The binder in this run, a nanobody, covered a patch of the iron-sulfur cluster assembly protein CyaY from Myxococcota. That surface consisted mostly of β-strands, with a short helical turn and some loop residues at its edges. All structures and outcomes described here were computed, and none was confirmed by experiment.

Target sequence: MDESRYQALADTALRAIENLLADVDAEVVDPERAGDVLTLTFASGKKAVINTQRPTRQIWVAANARAWHFSYDEATSRWLDDKGQGIELVAQIVAIVKESAGVELRVS

Starting nanobody: QVQLVESGGGLVQPGGSLRLSCAASGFTFSSYDMSWVRQAPGEGFEWVSSIDSDGNIYDGDSAKGRFTTSRDDAKNTLYLQMSNLQPEDTGVYYCATSFLVEEIWMYRSWGQGTQVTVSS

Residues are numbered sequentially along each chain, without an antibody numbering scheme. At the start, the binder's CDR3 loop lay across the target's V37, V49, N51, Q53, W60 and A62 and reached the loop at A65. The binder's framework residues F45 and W110 met the target around P55. Every swap below was made in the binder, and each step was compared with the parent sequence, meaning the best design up to that point.

## Step 1: positions 53, 100 and 103

S53Y + L100K + E103D ranked worse. None of the original residues, S53 in CDR2 or L100 and E103 in CDR3, had steadily touched the target, yet the variant could not be placed with confidence. The contacts did not explain the loss, and no single swap could be blamed.

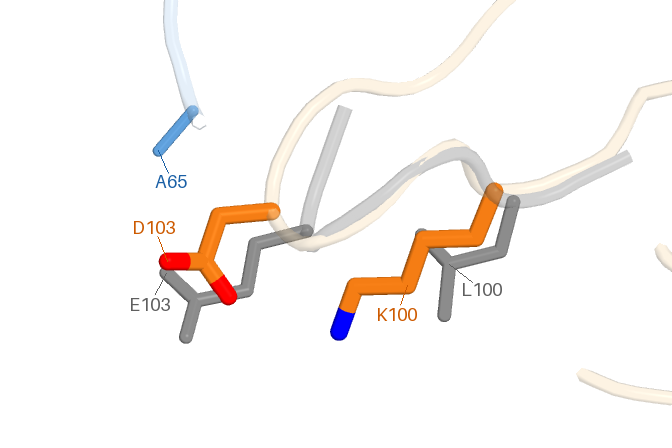
E103D and L100K near the target's A65, with old side chains in gray, new ones in orange and target residues in blue. Dashes in these pictures mark polar contacts in a single prediction; the text counts only contacts that most of the models share.

## Step 2: position 99

F99S caused a large predicted loss. The binder's F99, in CDR3, had rested against the target's V37 and V49, and with serine there the model found no reliable binding mode. A small polar side chain probably left these hydrophobic valines uncovered.

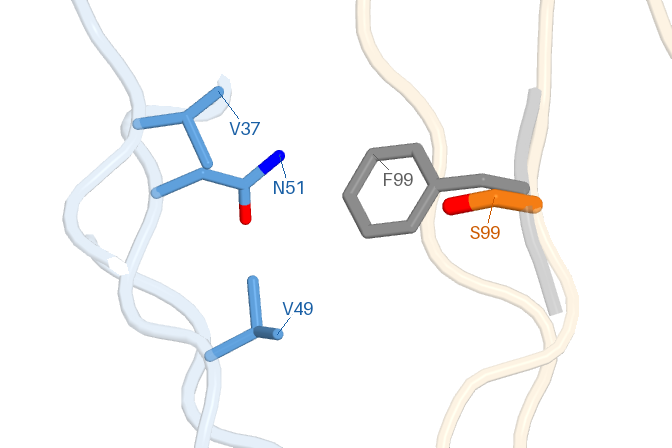
F99S beside the target's V37, V49 and N51.

## Step 3: positions 99 and 107

F99Y + Y107V came out ahead in the prediction and became the parent sequence. Y99 traded the valine contacts for a hydrogen bond to the target's N51. V107, also in CDR3, kept the tyrosine's contact with target W60 and its backbone hydrogen bond to Q53, and added a backbone bond to N51.

Elsewhere, the binder's F45 reached target W60 and its W110 reached T56, while its E102 lost a bond to the A65 backbone and its M106 lost touch with N51. Valine favors an extended backbone and may have helped the loop lie along the target's strand, but the credit belonged to the pair.

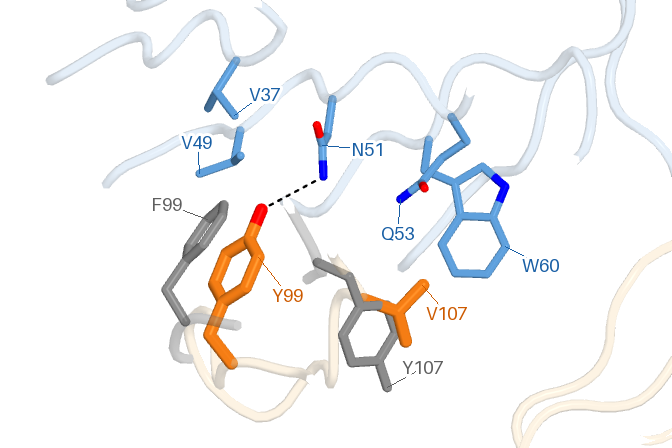
Y107V and F99Y with the target's V37, V49, N51, Q53 and W60.

## Step 4: position 102

E102Q left the ranking about where it was, so the parent sequence stayed. In CDR3, E102 had leaned on the target's K46 and hydrogen-bonded to the backbone of K47. Glutamine only grazed both lysines, and the binder's I104 lost contact with target A67. The negative charge apparently contributed little, despite the lysines nearby.

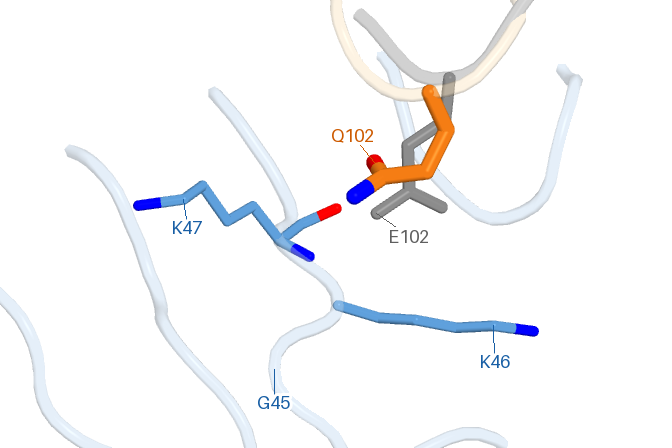
E102Q next to the target's G45, K46 and K47.

## Step 5: positions 99 and 107

With Y99Q + V107F, the modelled interaction got much weaker. Y99 had bonded to the target's N51, and V107 had held N51 and Q53 through its backbone while touching W60. The variant had no dependable placement. Given step 2, losing the ring at 99 was a plausible cause, although the bulkier residue at 107 may have contributed.

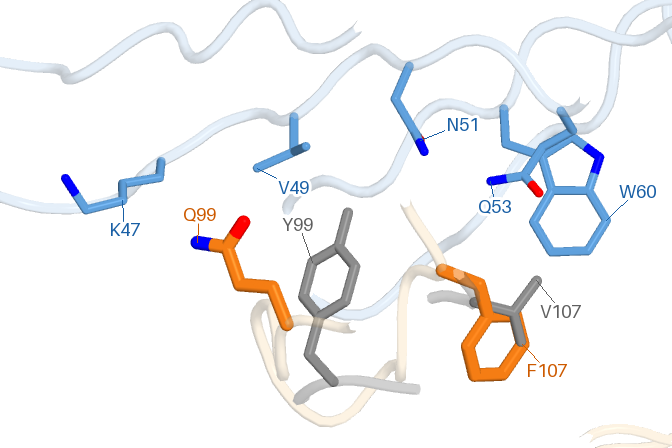
V107F and Y99Q among the target's K47, V49, N51, Q53 and W60.

## Step 6: positions 104 and 106

I104W + M106K was strongly disfavored by the calculation. Within CDR3, I104 had nestled against the target's A62, A65, R66 and A67, and M106 had lain on W60, V61 and A62. No convincing complex emerged. Tryptophan may have been too large for the first site, or lysine's charge too costly to bury in the second.

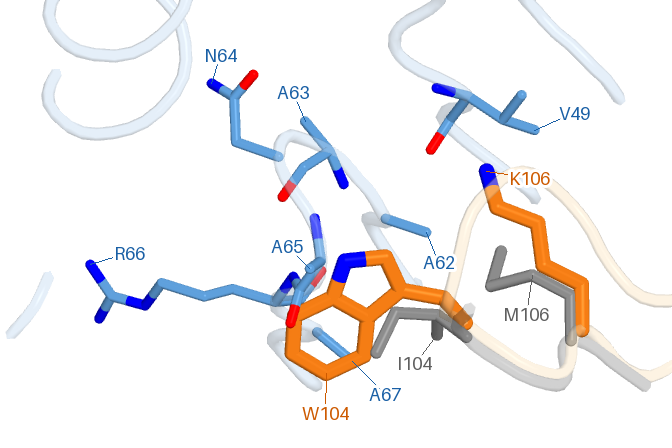
I104W and M106K laid onto the earlier design's pose, with the target's V49 and A62 through A67.

## Step 7: position 31

S31D made no real difference to the prediction and was not kept. Neither serine nor aspartate at this CDR1 position made lasting contact with the target, so the added charge presumably faced solvent.

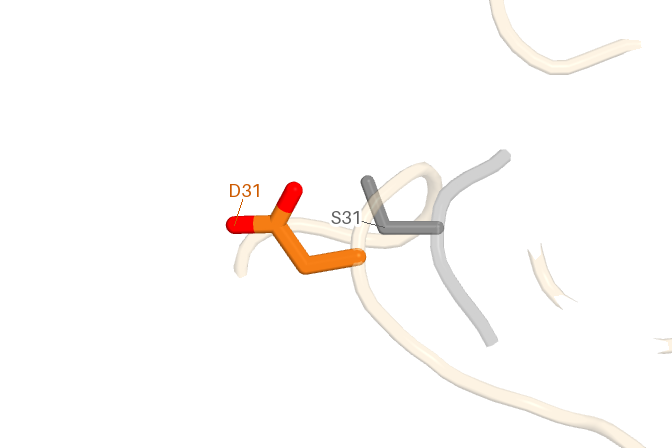
S31D, with no target residue close enough to be drawn.

## Step 8: positions 101, 104 and 107

V101F + I104K + V107Y ranked far worse. V101, in CDR3, had sat on the target's V49 and A62, I104 against the stretch around A65, and V107 on W60. With all three enlarged, the binder's position became uncertain. Tyrosine at 107 had been tolerated in the starting design, so crowding at 101 or charge at 104 seemed the likelier trouble.

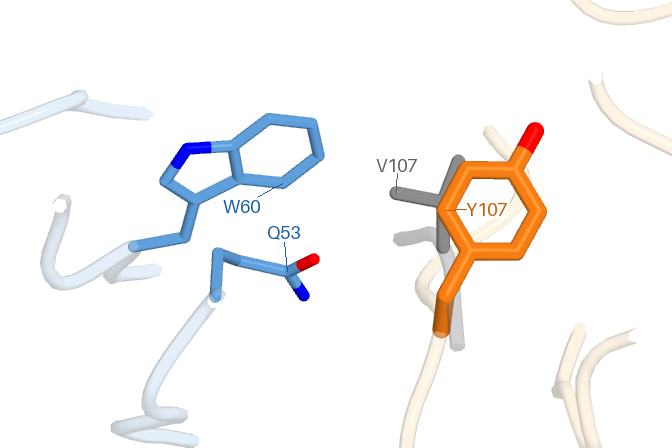
V107Y beside the target's Q53 and W60.

## Step 9: positions 57, 102 and 104

I57T + E102Q + I104T gave a predicted gain, and all three swaps were carried forward. Position 57, in CDR2, stayed clear of the target. Q102 rested on the target's K46 and K47, without the earlier backbone bond. T104 kept contact with A62 and A67, gave up A65 and formed a hydrogen bond to the backbone of R66. The binder's M106 also gained contacts with target V49 and N51.

Threonine is branched like isoleucine but smaller, and its hydroxyl could suit an exposed stretch of backbone. E102Q had been neutral alone, but the gain could not be assigned to any one swap.

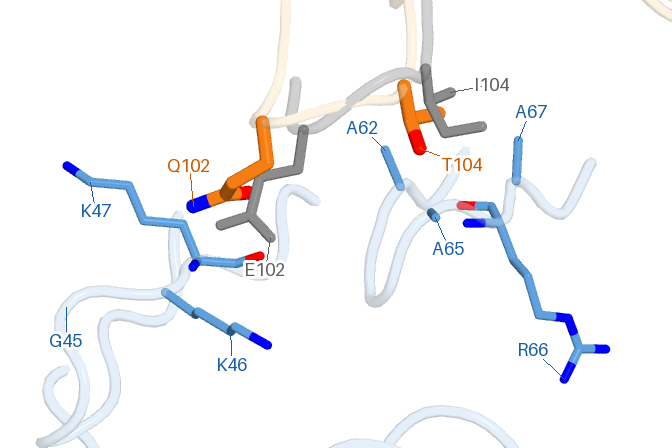
I104T and E102Q with the target's G45, K46, K47, A62, A65, R66 and A67.

## Step 10: position 106

M106F fell far behind in the prediction. Methionine had fitted among the target's V49, N51, W60, V61 and A62, whereas the phenylalanine variant yielded no trustworthy arrangement. Both side chains are hydrophobic, so shape probably mattered: a flexible, unbranched chain can follow a surface that a rigid ring cannot.

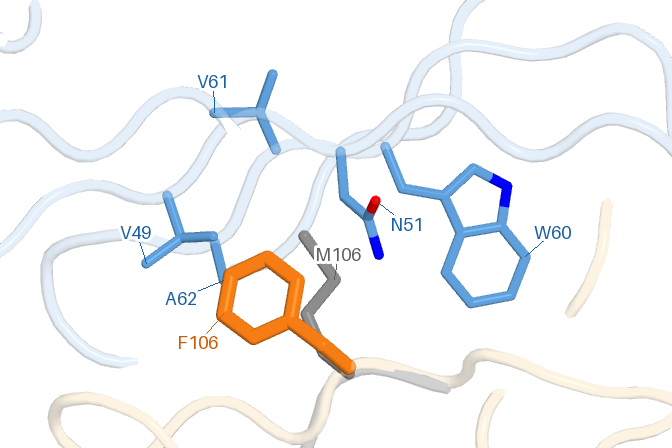
M106F laid onto the earlier design's pose, with the target's V49, N51, W60, V61 and A62.

## Step 11: position 99

Y99S brought a steep predicted loss. In this parent sequence, Y99 only brushed the target's V37, V49 and N51, yet serine again left the binder without a well-defined position. Such light contacts hardly accounted for the effect, so the ring may also have supported the shape of CDR3.

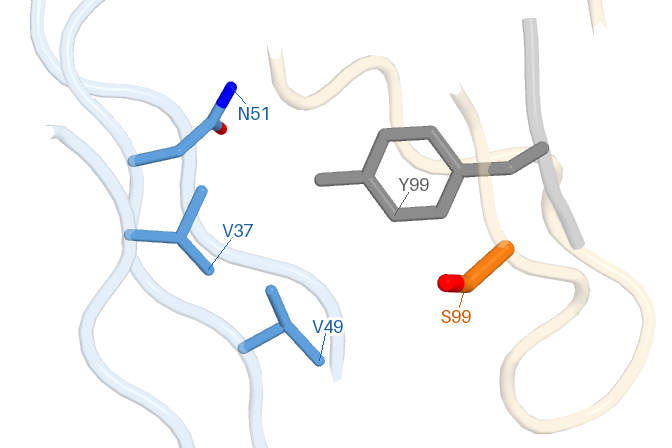
Y99S near the target's V37, V49 and N51.

## Step 12: positions 102, 107 and 108

The calculation heavily disfavored Q102E + V107F + R108D. Q102 had touched the target's K46 and K47, V107 had engaged Q53 and W60, and R108, also in CDR3, had hydrogen-bonded to N51. The variant could not be docked reliably. Glutamate at 102 had been acceptable earlier, which pointed toward the ring at 107 or the charge reversal at 108, near the target's acidic D36.

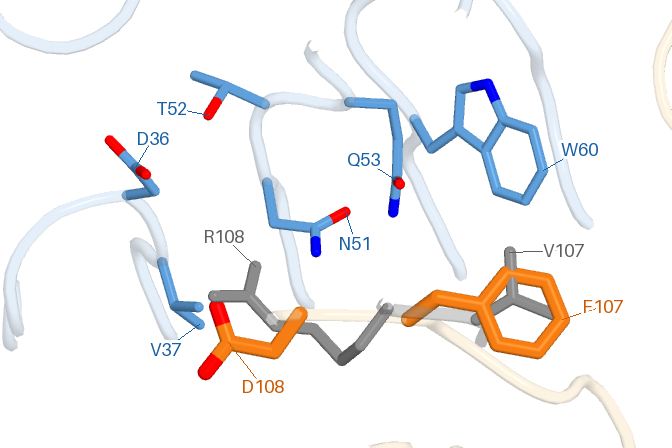
V107F and R108D with the target's D36, V37, N51, T52, Q53 and W60.

## Step 13: position 53

S53K ranked better and entered the parent sequence. Neither serine nor lysine at this CDR2 position of the binder held a steady contact with the target. The gain belonged to this swap alone, but the contacts offered no explanation for it.

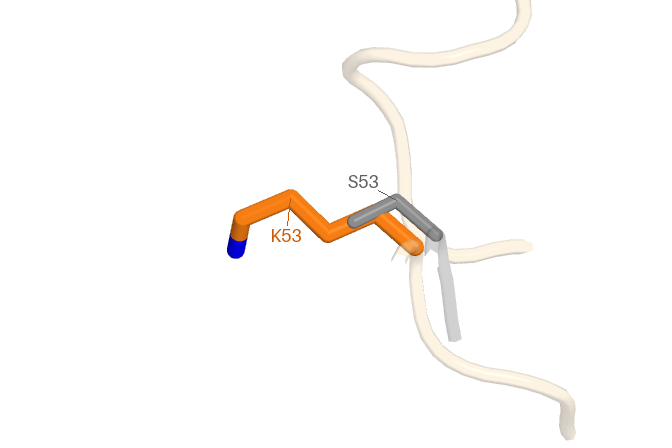
S53K, with no target residue near enough to appear.

## Step 14: positions 99, 107 and 108

Y99G + V107G + R108S made the modelled interaction far weaker. Y99 had touched the target's V49 and bonded to N51, V107 had held N51, Q53 and W60, and R108 had skimmed V37, N51 and Q53. No credible complex remained. Glycine can still make backbone hydrogen bonds, but these swaps removed much of the packing surface and probably loosened the loop.

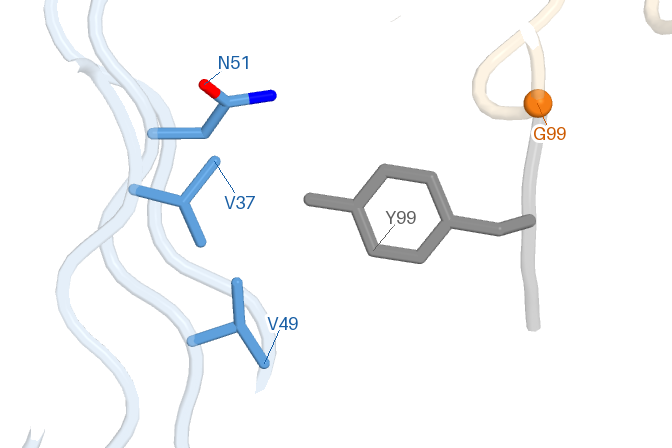
Y99G laid onto the earlier design's pose, with the target's V37, V49 and N51.

## Step 15: positions 99 and 104

Y99W + T104K came out well behind. Y99 had engaged the target's V49 and N51, while T104 had touched A62 and A67 and bonded to the R66 backbone. The model could not settle the variant on the target. Tryptophan may have been too big, or lysine unwelcome beside the positively charged R66. As in step 8, lysine at 104 was not tested alone.

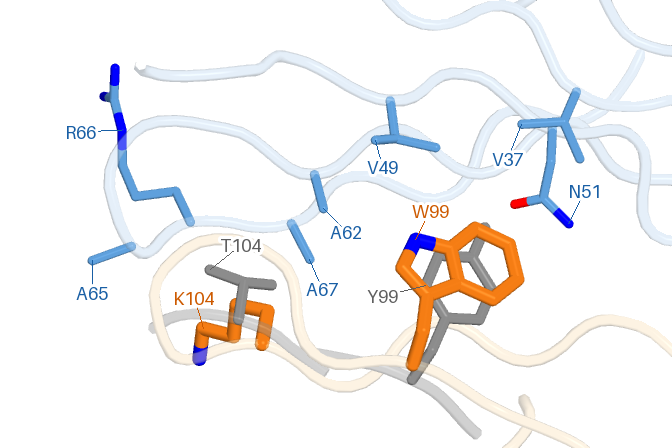
T104K and Y99W with the target's V37, V49, N51, A62, A65, R66 and A67.

## Step 16: position 100

L100R was favored by the calculation and was kept. Neither residue at 100 touched the target consistently, but its CDR3 neighbors shifted. Q102 gained a hydrogen bond to the target's K47 backbone, and T104 reached A65 while losing A67 and its bond to R66. Y99 lost its bond to target N51.

This mixed exchange did not clearly explain the gain, though arginine may have altered how the loop sat. It also suggested that the two lost hydrogen bonds were dispensable.

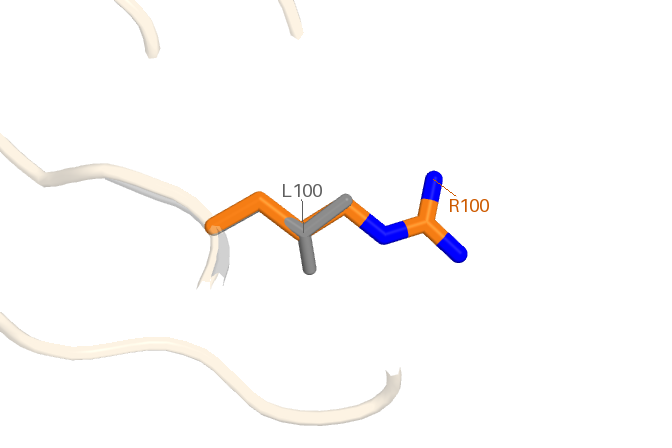
L100R, with no target residue within drawing range.

## Step 17: positions 99, 104 and 106

Y99F + T104S + M106L ranked much worse. Y99 had rested on the target's V49, T104 on A65 and R66, and M106 on V49, N51, W60 and V61. Although each swap was conservative, the variant's placement was unreliable. Phenylalanine at 99 had served in the starting design, so leucine's branching at 106 or the missing methyl group at 104 seemed more suspect.

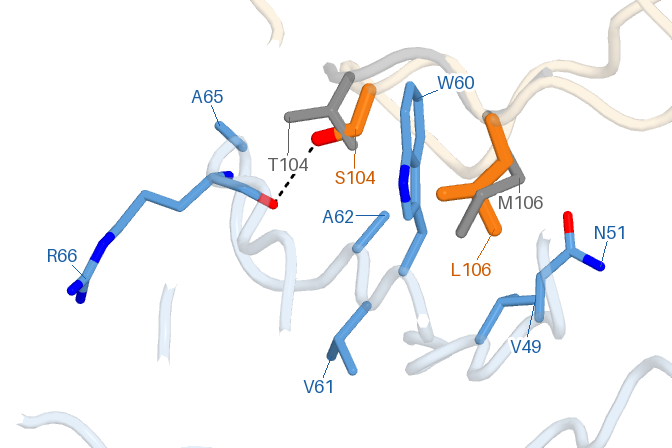
M106L and T104S with the target's V49, N51, W60, V61, A62, A65 and R66.

## Step 18: position 31

S31D produced no appreciable predicted change, and the parent sequence stood. The CDR1 residue again had no steady partner on the target. The binder's T104 lost contact with target R66, at no evident cost.

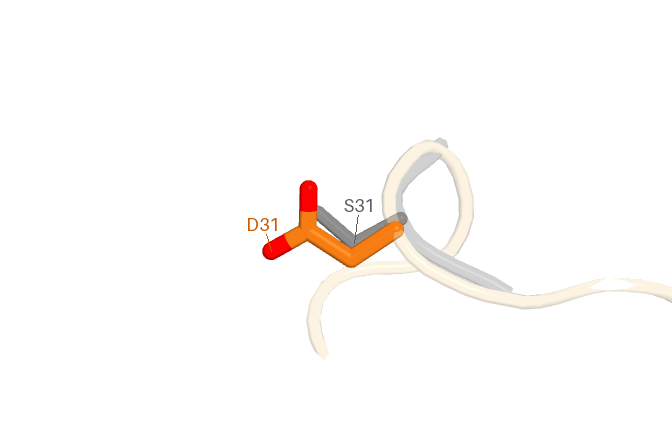
S31D, with no target residue lying close enough to be shown.

## The resulting design

The best design overall was the one from step 16, carrying S53K + I57T + F99Y + L100R + E102Q + I104T + Y107V. It ranked far better than the start, and its interface was predicted with confidence.

Final nanobody: QVQLVESGGGLVQPGGSLRLSCAASGFTFSSYDMSWVRQAPGEGFEWVSSIDKDGNTYDGDSAKGRFTTSRDDAKNTLYLQMSNLQPEDTGVYYCATSYRVQETWMVRSWGQGTQVTVSS

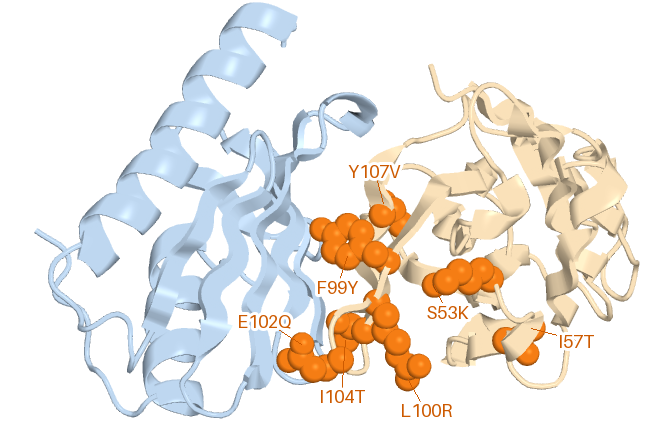
The whole final complex, with the target in pale blue, the binder in pale orange and the side chains that differ from the start as orange spheres.

## What this target wants

The predictions favored a CDR3 fitted closely to the target's strands. At binder position 99, over target V49, they favored a single aromatic ring, tyrosine or phenylalanine. Methionine at 106 covered V49, N51, W60 and V61, and no replacement tried there held up. The best design also had valine at 101, on V49 and A62, and valine at 107, which touched W60 and bonded through its backbone to N51 and Q53. Compact, branched residues suited 104 beside the target's A65 and R66, with threonine in the best design. Either glutamine or glutamate served at 102, beside K46 and K47.

The binder's framework supplied the rest of the modelled interface, though it was never varied. W110 hydrogen-bonded to the target's Q53 and lay against P55, T56 and W60. F45 rested on T56, Q58 and W60 and made backbone bonds to H69, D82 and K83, while G44 bonded to the D82 backbone. Away from the contacts, the calculation favored lysine at binder position 53 and arginine at 100, for unclear reasons.

The clearest swaps to avoid were serine at 99 and phenylalanine at 106, each a large predicted loss by itself. Bulky residues at 101 or 104, lysine at 104 or 106, phenylalanine or glycine at 107 and aspartate at 108 appeared only in disfavored combinations, so the case against each of them was less certain.